The target is a C-type lysozyme inhibitor domain-containing protein from Paracoccaceae.

Target sequence: MRYLLLSLLLATPALAESQRDGFTCAVLRSCDLQGTCTEGGEGFDLAFLGGGLEVAMNGDHLSPVYDGVLQTAAWESAGRIYQLRFTGDGAGLLTASPVEGSADEAALMTIHCSPE

Starting binder sequence: SSEAAFFDFLVDFVNEIHRNPGDKEAFERFRRRTIREFERVGDEAVLQRVKEILERERRRLNQ

In silico complex, binder last:
């Protein structure tokens, strides 16, 4: 709190904070390559900072590679490559595959993001 | 809902910047269309937030 109080006295932290729009993204359904699906799962946080994206996942804070033509974000966290495609209305498709190892550990997930 | 519309706007904004980098005319068309859409949504707080985001990028493009 002292930083925020100091910022109110010395600067405008509300303007800096107002540049960030954060969302909690929940996994609704997760399916593996064998066709076994489960409901739910660990989510992640997504934030928009100006024209960029930030992801917080597995204790990592990272900036995805983004392709505006494919509307796809990609990142690595905890030994897996993630690819997220936004599908509208706060929803998305998220894939995860191991950086190394068996494709049997790959997953396809549906997600929904709501304001944090 | 206005929350879902705002999320979708944020996605569209990122897409616009990546698809048309530095294109002031494309961005101005996107900005005007977006403002009209959010005027119809009717959530004044969301509209103001959308305007703030768009204005910041407009200023960046004019530097």
């Amino acid at each position: 709190m002292r930083y925020l109080l100091l910022s109110l006295l010395l600067a405008t932290p509300a303007l800096a904070e107002s540049q960030r729009d954060g969302f909690t993204c929940a996994v609704l359904r997760s399916c593996d390559l064998q066709g076994t699906c489960t409901e739910g799962g660990e989510g992640f946080d997504l934030a928009f900072l100006g024209g960029g994206l930030e992801v917080a996942m597995n204790g990592d804070h990272l900036s995805p590679v983004y392709d505006g033509v494919l509307q796809t974000a990609a990142w690595e966290s905890a030994g897996r490559i993630y690819q997220l495609r936004f599908t509208g209305d706060g929803a998305g498709l998220l894939t995860a595959s191991p950086v190394e190892g068996s494709a049997d550990e790959a997953a396809l997930m549906t997600i929904h993001c709501s304001p944090e | 809902s206005s929350e879902a519309a705002f999320f979708d706007f944020l996605v569209d904004f990122v897409n616009e910047i990546h698809r048309n980098p530095g294109d002031k005319e494309a961005f101005e068309r996107f900005r005007r269309r977006t403002i009209r859409e959010f005027e119809r949504v009717g959530d004044e707080a969301v509209l103001q937030r959308v305007k703030e985001i768009l204005e910041r990028e407009r200023r960046r493009l004019n530097q």

All structures and effects on binding described here come from computation, not from experiment.

## E3T/D8G/R56A

Problem: What happens when E3T/D8G/R56A shortens side chains on the binder's first and third helices?

Solution: Computed binding drops sharply, and no reliable complex emerges. E3 lay against target P115, D8 hydrogen-bonded to the backbone of target D89 and G90, and R56 rested on target Q19. Glycine cannot make those side-chain bonds and may loosen the helix, though the effects cannot be separated.

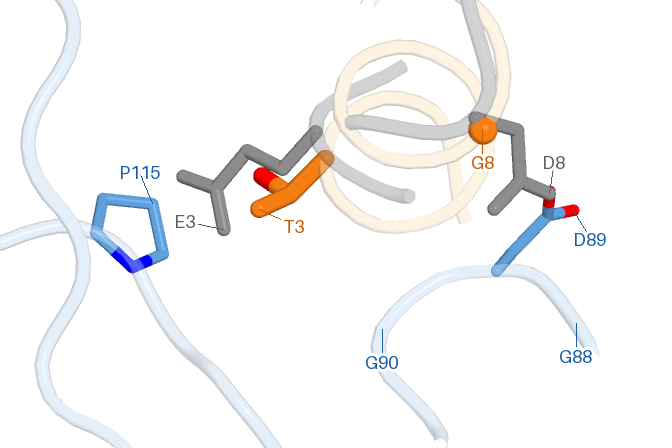
D8G and E3T near target G88, D89, G90 and P115, with old side chains gray, new ones orange and target residues blue. The close-ups each come from a single predicted structure, whose polar contacts are dashed; the description keeps to bonds found in a majority of the models.

## E3M/F7H/V11L

Problem: How does the starting design respond to E3M/F7H/V11L in helix 1?

Solution: It is predicted to bind far more weakly, with its placement uncertain. Binder F7 and V11 covered a hydrophobic patch that includes target F48 and F86. Polar histidine and bulkier leucine may both fit it poorly, while E3M's share is unknown.

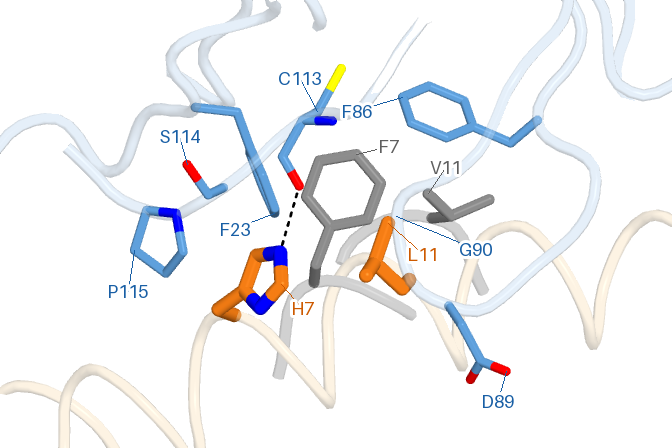
F7H and V11L beside target F23, F86, G90 and C113.

## L10I/H18D

Problem: What does L10I/H18D do further along that helix?

Solution: Computed binding falls steeply, leaving no trustworthy pose. Binder L10 sat against target D21, F23 and F48, and H18 against target Y66. Isoleucine branches closer to the backbone and aspartate offers little surface to an aromatic ring, so either could spoil the packing.

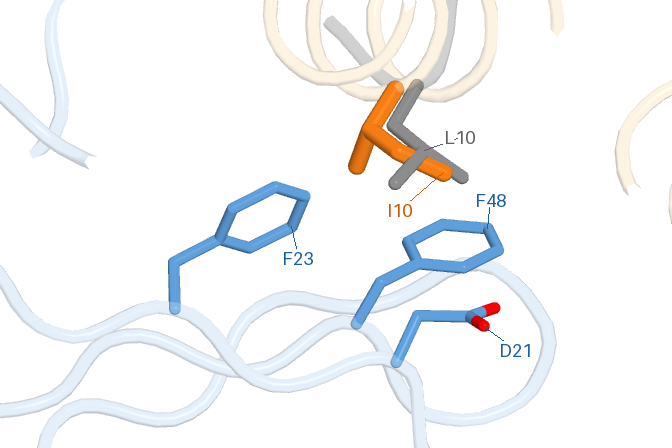
L10I beside target D21, F23 and F48.

## A4Q/F7L

Problem: What follows from A4Q/F7L, early in helix 1?

Solution: The variant is predicted to bind much more weakly and cannot be placed with confidence. Binder A4 touched target D89, and F7 reached target F23, L46, F48, F86, G90 and C113. Leucine may underfill that space, or glutamine may crowd the D89 loop.

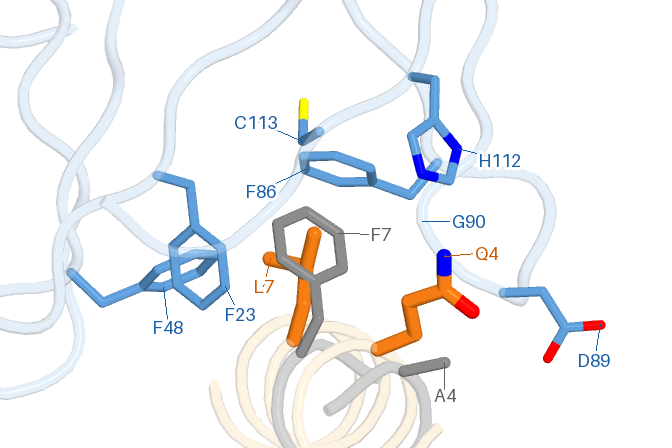
F7L and A4Q among target F23, F48, F86, D89 and C113.

## F6Y

Problem: What is the effect of F6Y, which adds a hydroxyl to a helix 1 ring?

Solution: Computed binding goes down, and the pose becomes uncertain. Binder F6 lay against target D21 and F23, but those contacts do not explain the decline. The starting design remains the working design.

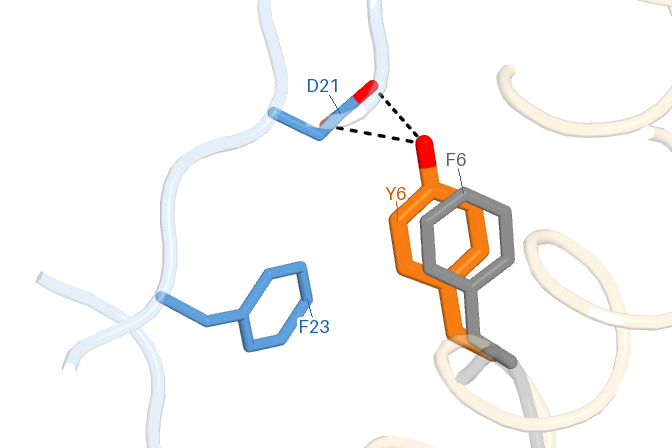
F6Y next to target D21 and F23.

## D8N/E52K/R56E

Problem: How does rearranging charges with D8N/E52K/R56E affect binding?

Solution: This variant is predicted to bind more tightly and becomes the working design. Binder D8 sat close to the like-charged target D89. Neutral N8 hydrogen-bonds to both its side chain and backbone, plausibly relieving repulsion. On helix 3, K52 grazes target Q19, while E56 bonds to the Q19 backbone and lies against target S18. No substitution can be credited alone.

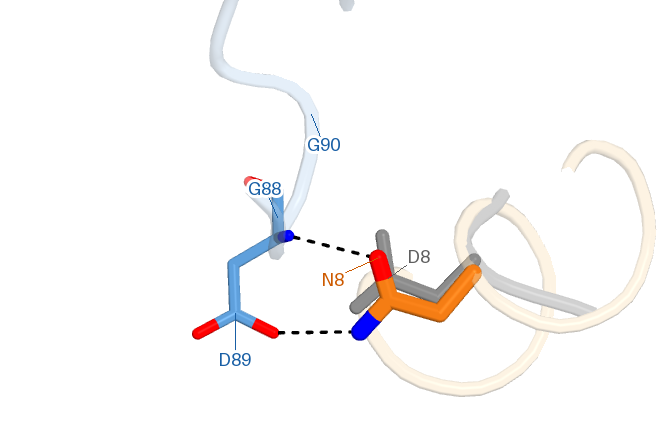
D8N beside target G88, D89 and G90.

## V14Q

Problem: What does V14Q, a longer and polar side chain in helix 1, do to the working design?

Solution: Computed binding goes up, and the substitution is carried forward. Binder V14 touched target F48 and Y66. Q14 keeps both, reaches target G51 and L53, and hydrogen-bonds to the backbone of target G50. Its amide seems well suited to a glycine-rich loop with an accessible backbone.

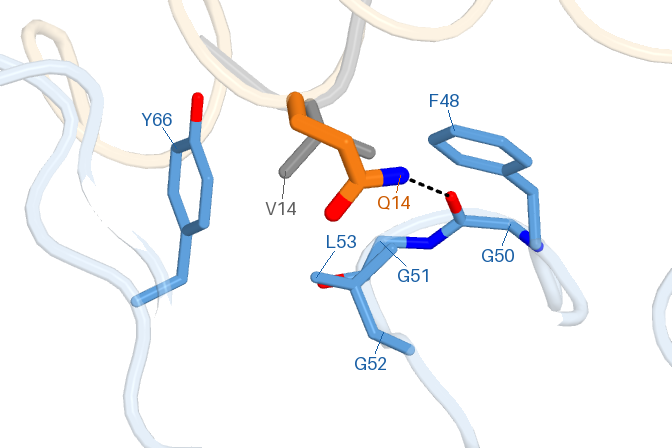
V14Q among target F48, G50, G51, L53 and Y66.

## F7Y/I17V/E56D

Problem: What comes of the conservative substitutions F7Y/I17V/E56D?

Solution: Predicted binding is far weaker, with no dependable pose. Tyrosine brings a hydroxyl to the hydrophobic site of binder F7. The shorter V17 may not reach target G51, nor D56 the backbone of target Q19. Any of these could contribute.

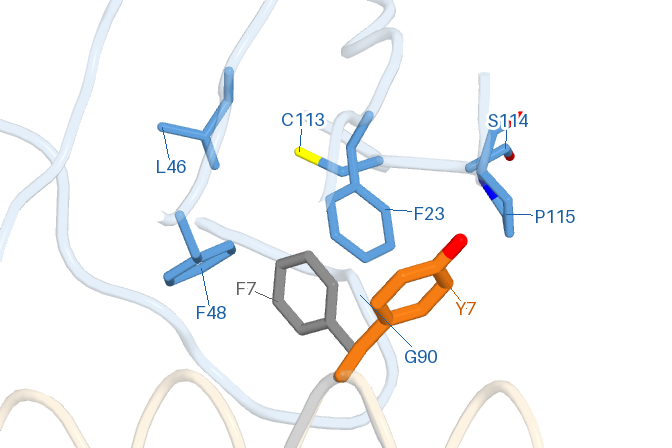
F7Y, laid onto the earlier design's pose, near target F23, L46, F48 and C113.

## A4I/L10M

Problem: How does the hydrophobic pair A4I/L10M fare in helix 1?

Solution: Computed binding drops a long way, and the binder's position is unclear. Isoleucine adds bulk where A4 met target D89, and flexible methionine replaces L10 against target F23 and F48. Shape may matter here as much as hydrophobicity.

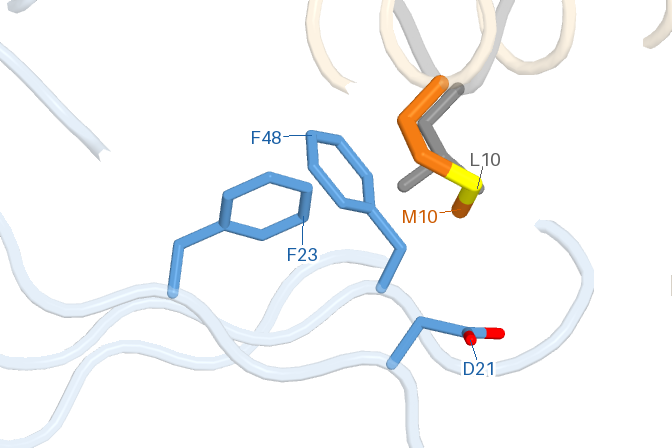
L10M against target D21, F23 and F48.

## R19H/K52V

Problem: What happens when R19H/K52V replaces long, basic side chains?

Solution: The variant is predicted to bind more weakly. Binder R19, in helix 1, hydrogen-bonded to the backbone of target G68, whereas H19 only leans on target V69. On helix 3, V52 makes scant contact with target Q19, and binder R49 stops packing there too. Shorter reach at either position may be responsible.

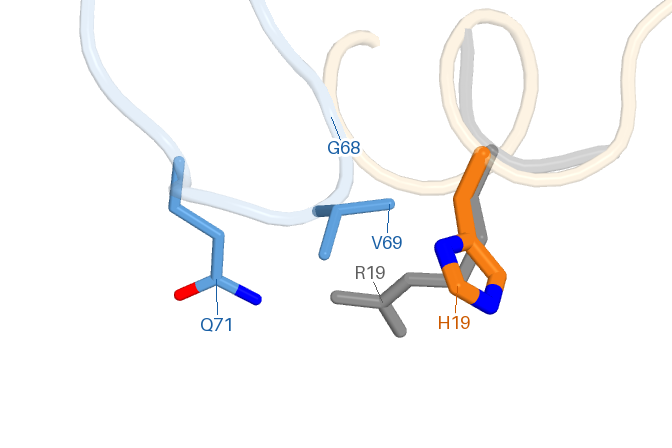
R19H near target G68, V69 and Q71.

## F13L

Problem: What does exchanging a helix 1 ring for leucine, F13L, do?

Solution: Computed binding is essentially unchanged, and the working design keeps F13. The ring lay on target G50, which leucine only brushes, while binder Q14 gains a bond to the backbone of target G52. The ring appears dispensable.

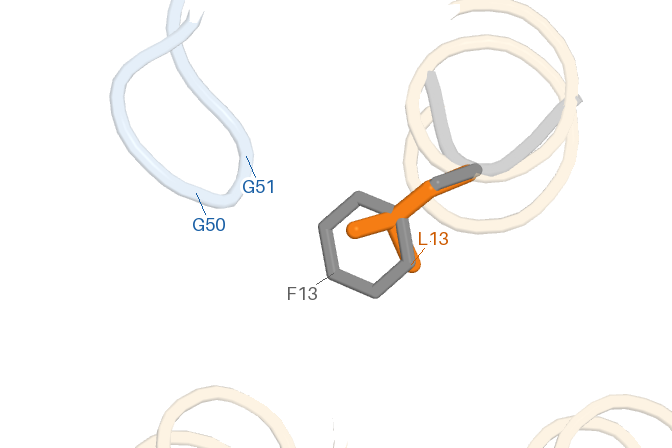
F13L beside target G50 and G51.

## R49K

Problem: How does R49K, which preserves a positive charge on helix 3, compare?

Solution: Computed binding goes down. Binder R49 formed a salt bridge with target D21 and hydrogen bonds with target Q19 and the backbone of target R20. K49 retains only the salt bridge, suggesting that arginine's broad guanidinium group offers more than charge.

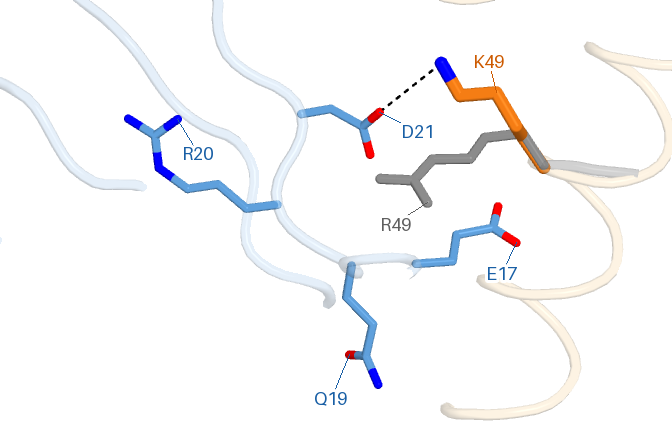
R49K near target Q19, R20 and D21.

## Q14L

Problem: What results from making binder position 14 nonpolar with Q14L?

Solution: The design is predicted to bind much more weakly, and no convincing complex forms. Leucine cannot make glutamine's hydrogen bond to the backbone of target G50. Being larger than the original valine, it may also fit awkwardly between target F48 and Y66.

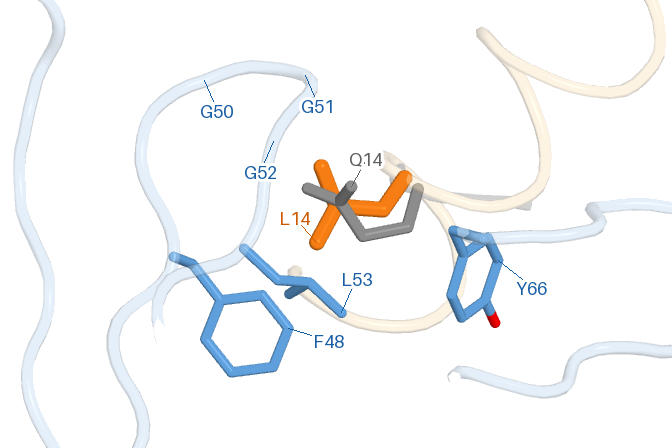
Q14L, laid onto the earlier design's pose, among target F48, G50, L53 and Y66.

## L10G/F13L/E56R

Problem: What is the combined effect of L10G/F13L/E56R?

Solution: Computed binding falls heavily, and the pose is unreliable. Glycine removes the side chain covering target F23 and F48, and arginine replaces binder E56, which bonded to the backbone of target Q19. F13L alone made little difference, so the other substitutions are likelier causes.

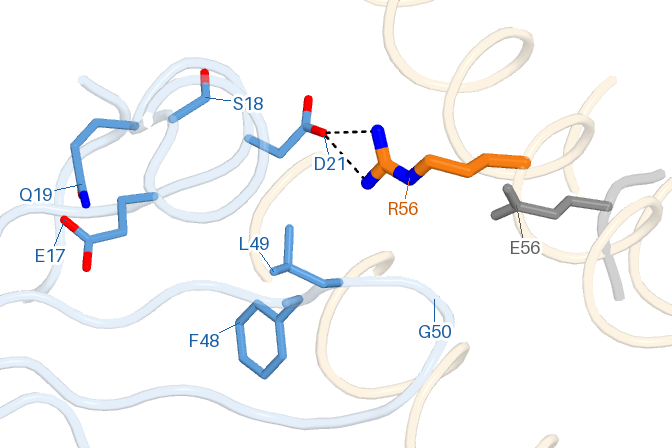
E56R near target E17, S18, Q19 and D21.

## H18L

Problem: What does H18L change late in helix 1?

Solution: Predicted binding is weaker. Leucine still contacts target Y66 but lacks histidine's hydrogen bond to the backbone of target G51. Binder Q14 also loses its bond to target G50 and its contact with target F48, so H18 may help seat its neighbor.

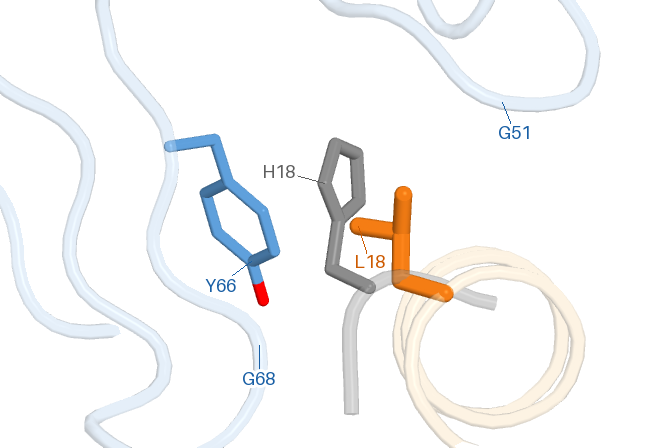
H18L beside target G51, Y66 and G68.

## Q14M

Problem: How does Q14M, with a side chain of similar length, perform?

Solution: Computed binding declines steeply, without a credible pose. Methionine could span the distance to target L53 and Y66, but has no amide to offer the G50 backbone. Length alone appears insufficient.

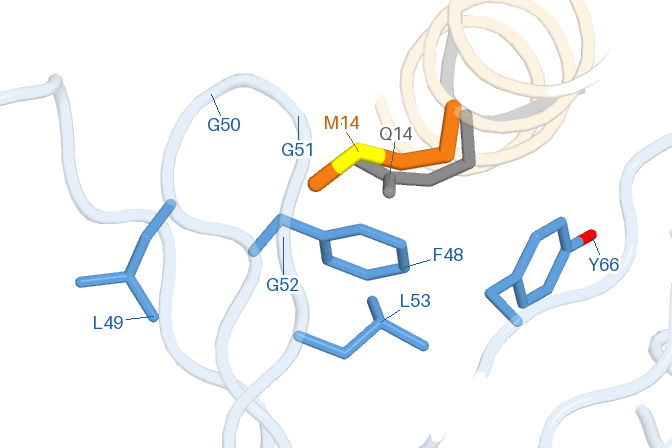
Q14M, laid onto the earlier design's pose, among target F48, G50, L53 and Y66.

## Q14S/R49K

Problem: What happens with Q14S/R49K, which keeps both binder positions polar?

Solution: The variant is predicted to bind far more weakly, and its placement is doubtful. R49K alone cost less, so serine probably adds to the loss. It seems too short to reproduce Q14's packing and its bond to target G50.

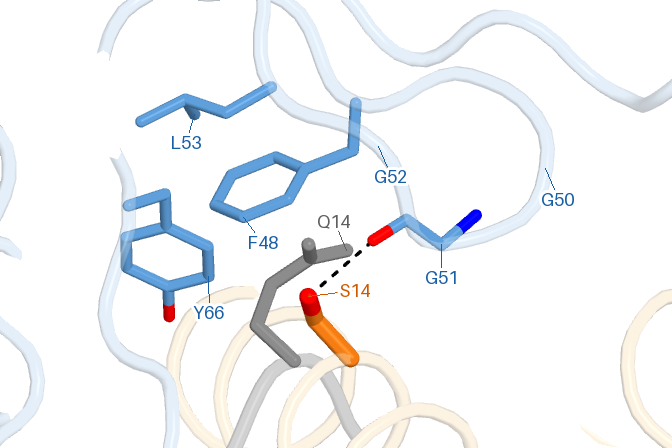
Q14S near target F48, G50, L53 and Y66.

## F7H

Problem: What does F7H do on its own?

Solution: Computed binding goes down sharply, and the complex cannot be modelled reliably. Binder F7 nestled among target F23, F48, F86, G90 and C113. A smaller, polar ring probably fills this site poorly and buries nitrogens without partners.

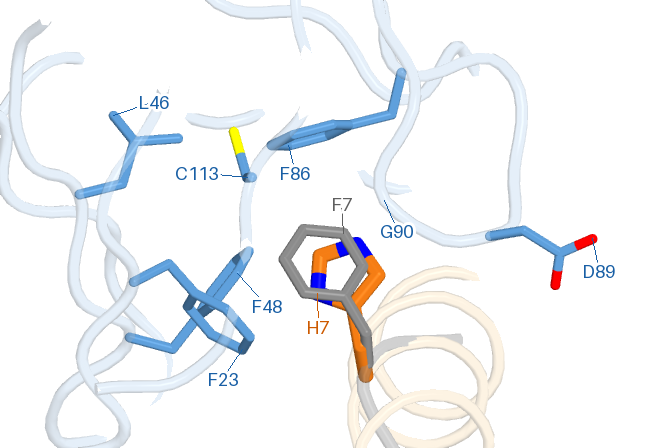
F7H among target F23, F48, F86, G90 and C113.

## E3R/F6Y

Problem: How does the working design respond to E3R/F6Y in helix 1?

Solution: It is predicted to bind more tightly, and both substitutions stay. Binder F6 only rested on target D21, whereas Y6 also hydrogen-bonds to D21 and target Q19. E3 skimmed target P115, and R3 has no lasting contact. Elsewhere, binder Q14 gains a bond to the backbone of target G52, while binder R19 and R49 lose their bonds to the target backbone. F6Y alone lowered computed binding in the starting design, so any benefit may depend on R3 or the intervening substitutions.

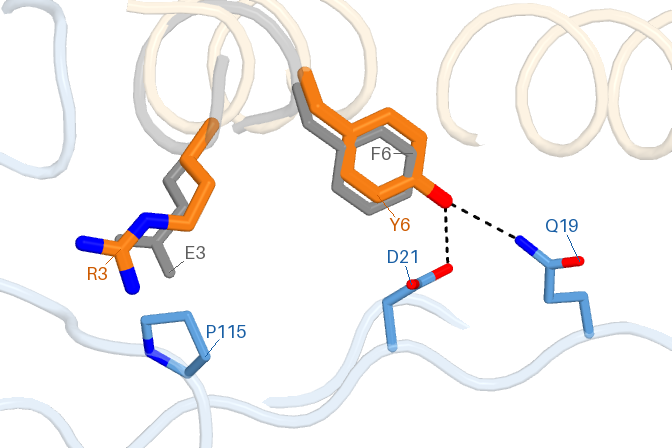
F6Y and E3R with target Q19, D21 and P115.

## What the predictions favor

The best design carries E3R/F6Y/D8N/V14Q/E52K/R56E. It has a confidently modelled interface and is predicted to bind far more tightly than the start.

Final binder sequence: SSRAAYFNFLVDFQNEIHRNPGDKEAFERFRRRTIREFERVGDEAVLQRVKKILEEERRRLNQ

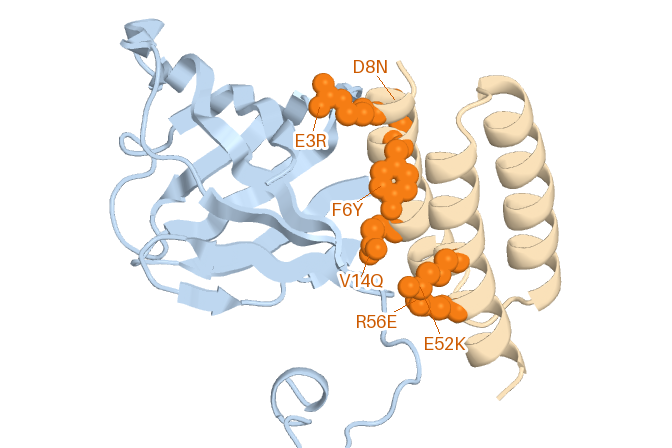
The final complex, with the target pale blue, the binder pale orange and side chains that differ from the start as orange spheres.

The predictions favor a hydrophobic core on binder helix 1, with F7, L10 and V11 covering target F23, F48 and F86. The evidence is clearest for phenylalanine at 7, since L10, V11 and the small neighboring A4 were changed only in combinations.

Around that core, they favor polar side chains that reach hydrogen-bond partners. Binder Q14 and H18 engage the backbone of target G50 to G52, and binder R49 pairs with target D21. Neutral N8 beside target D89, Y6 by target Q19 and D21, and E56 by target S18 also appear suitable, though each helped only as part of a group.

The choices to avoid are histidine at binder position 7, leucine or methionine at 14, leucine at 18 and lysine at 49, each of which lowers computed binding on its own.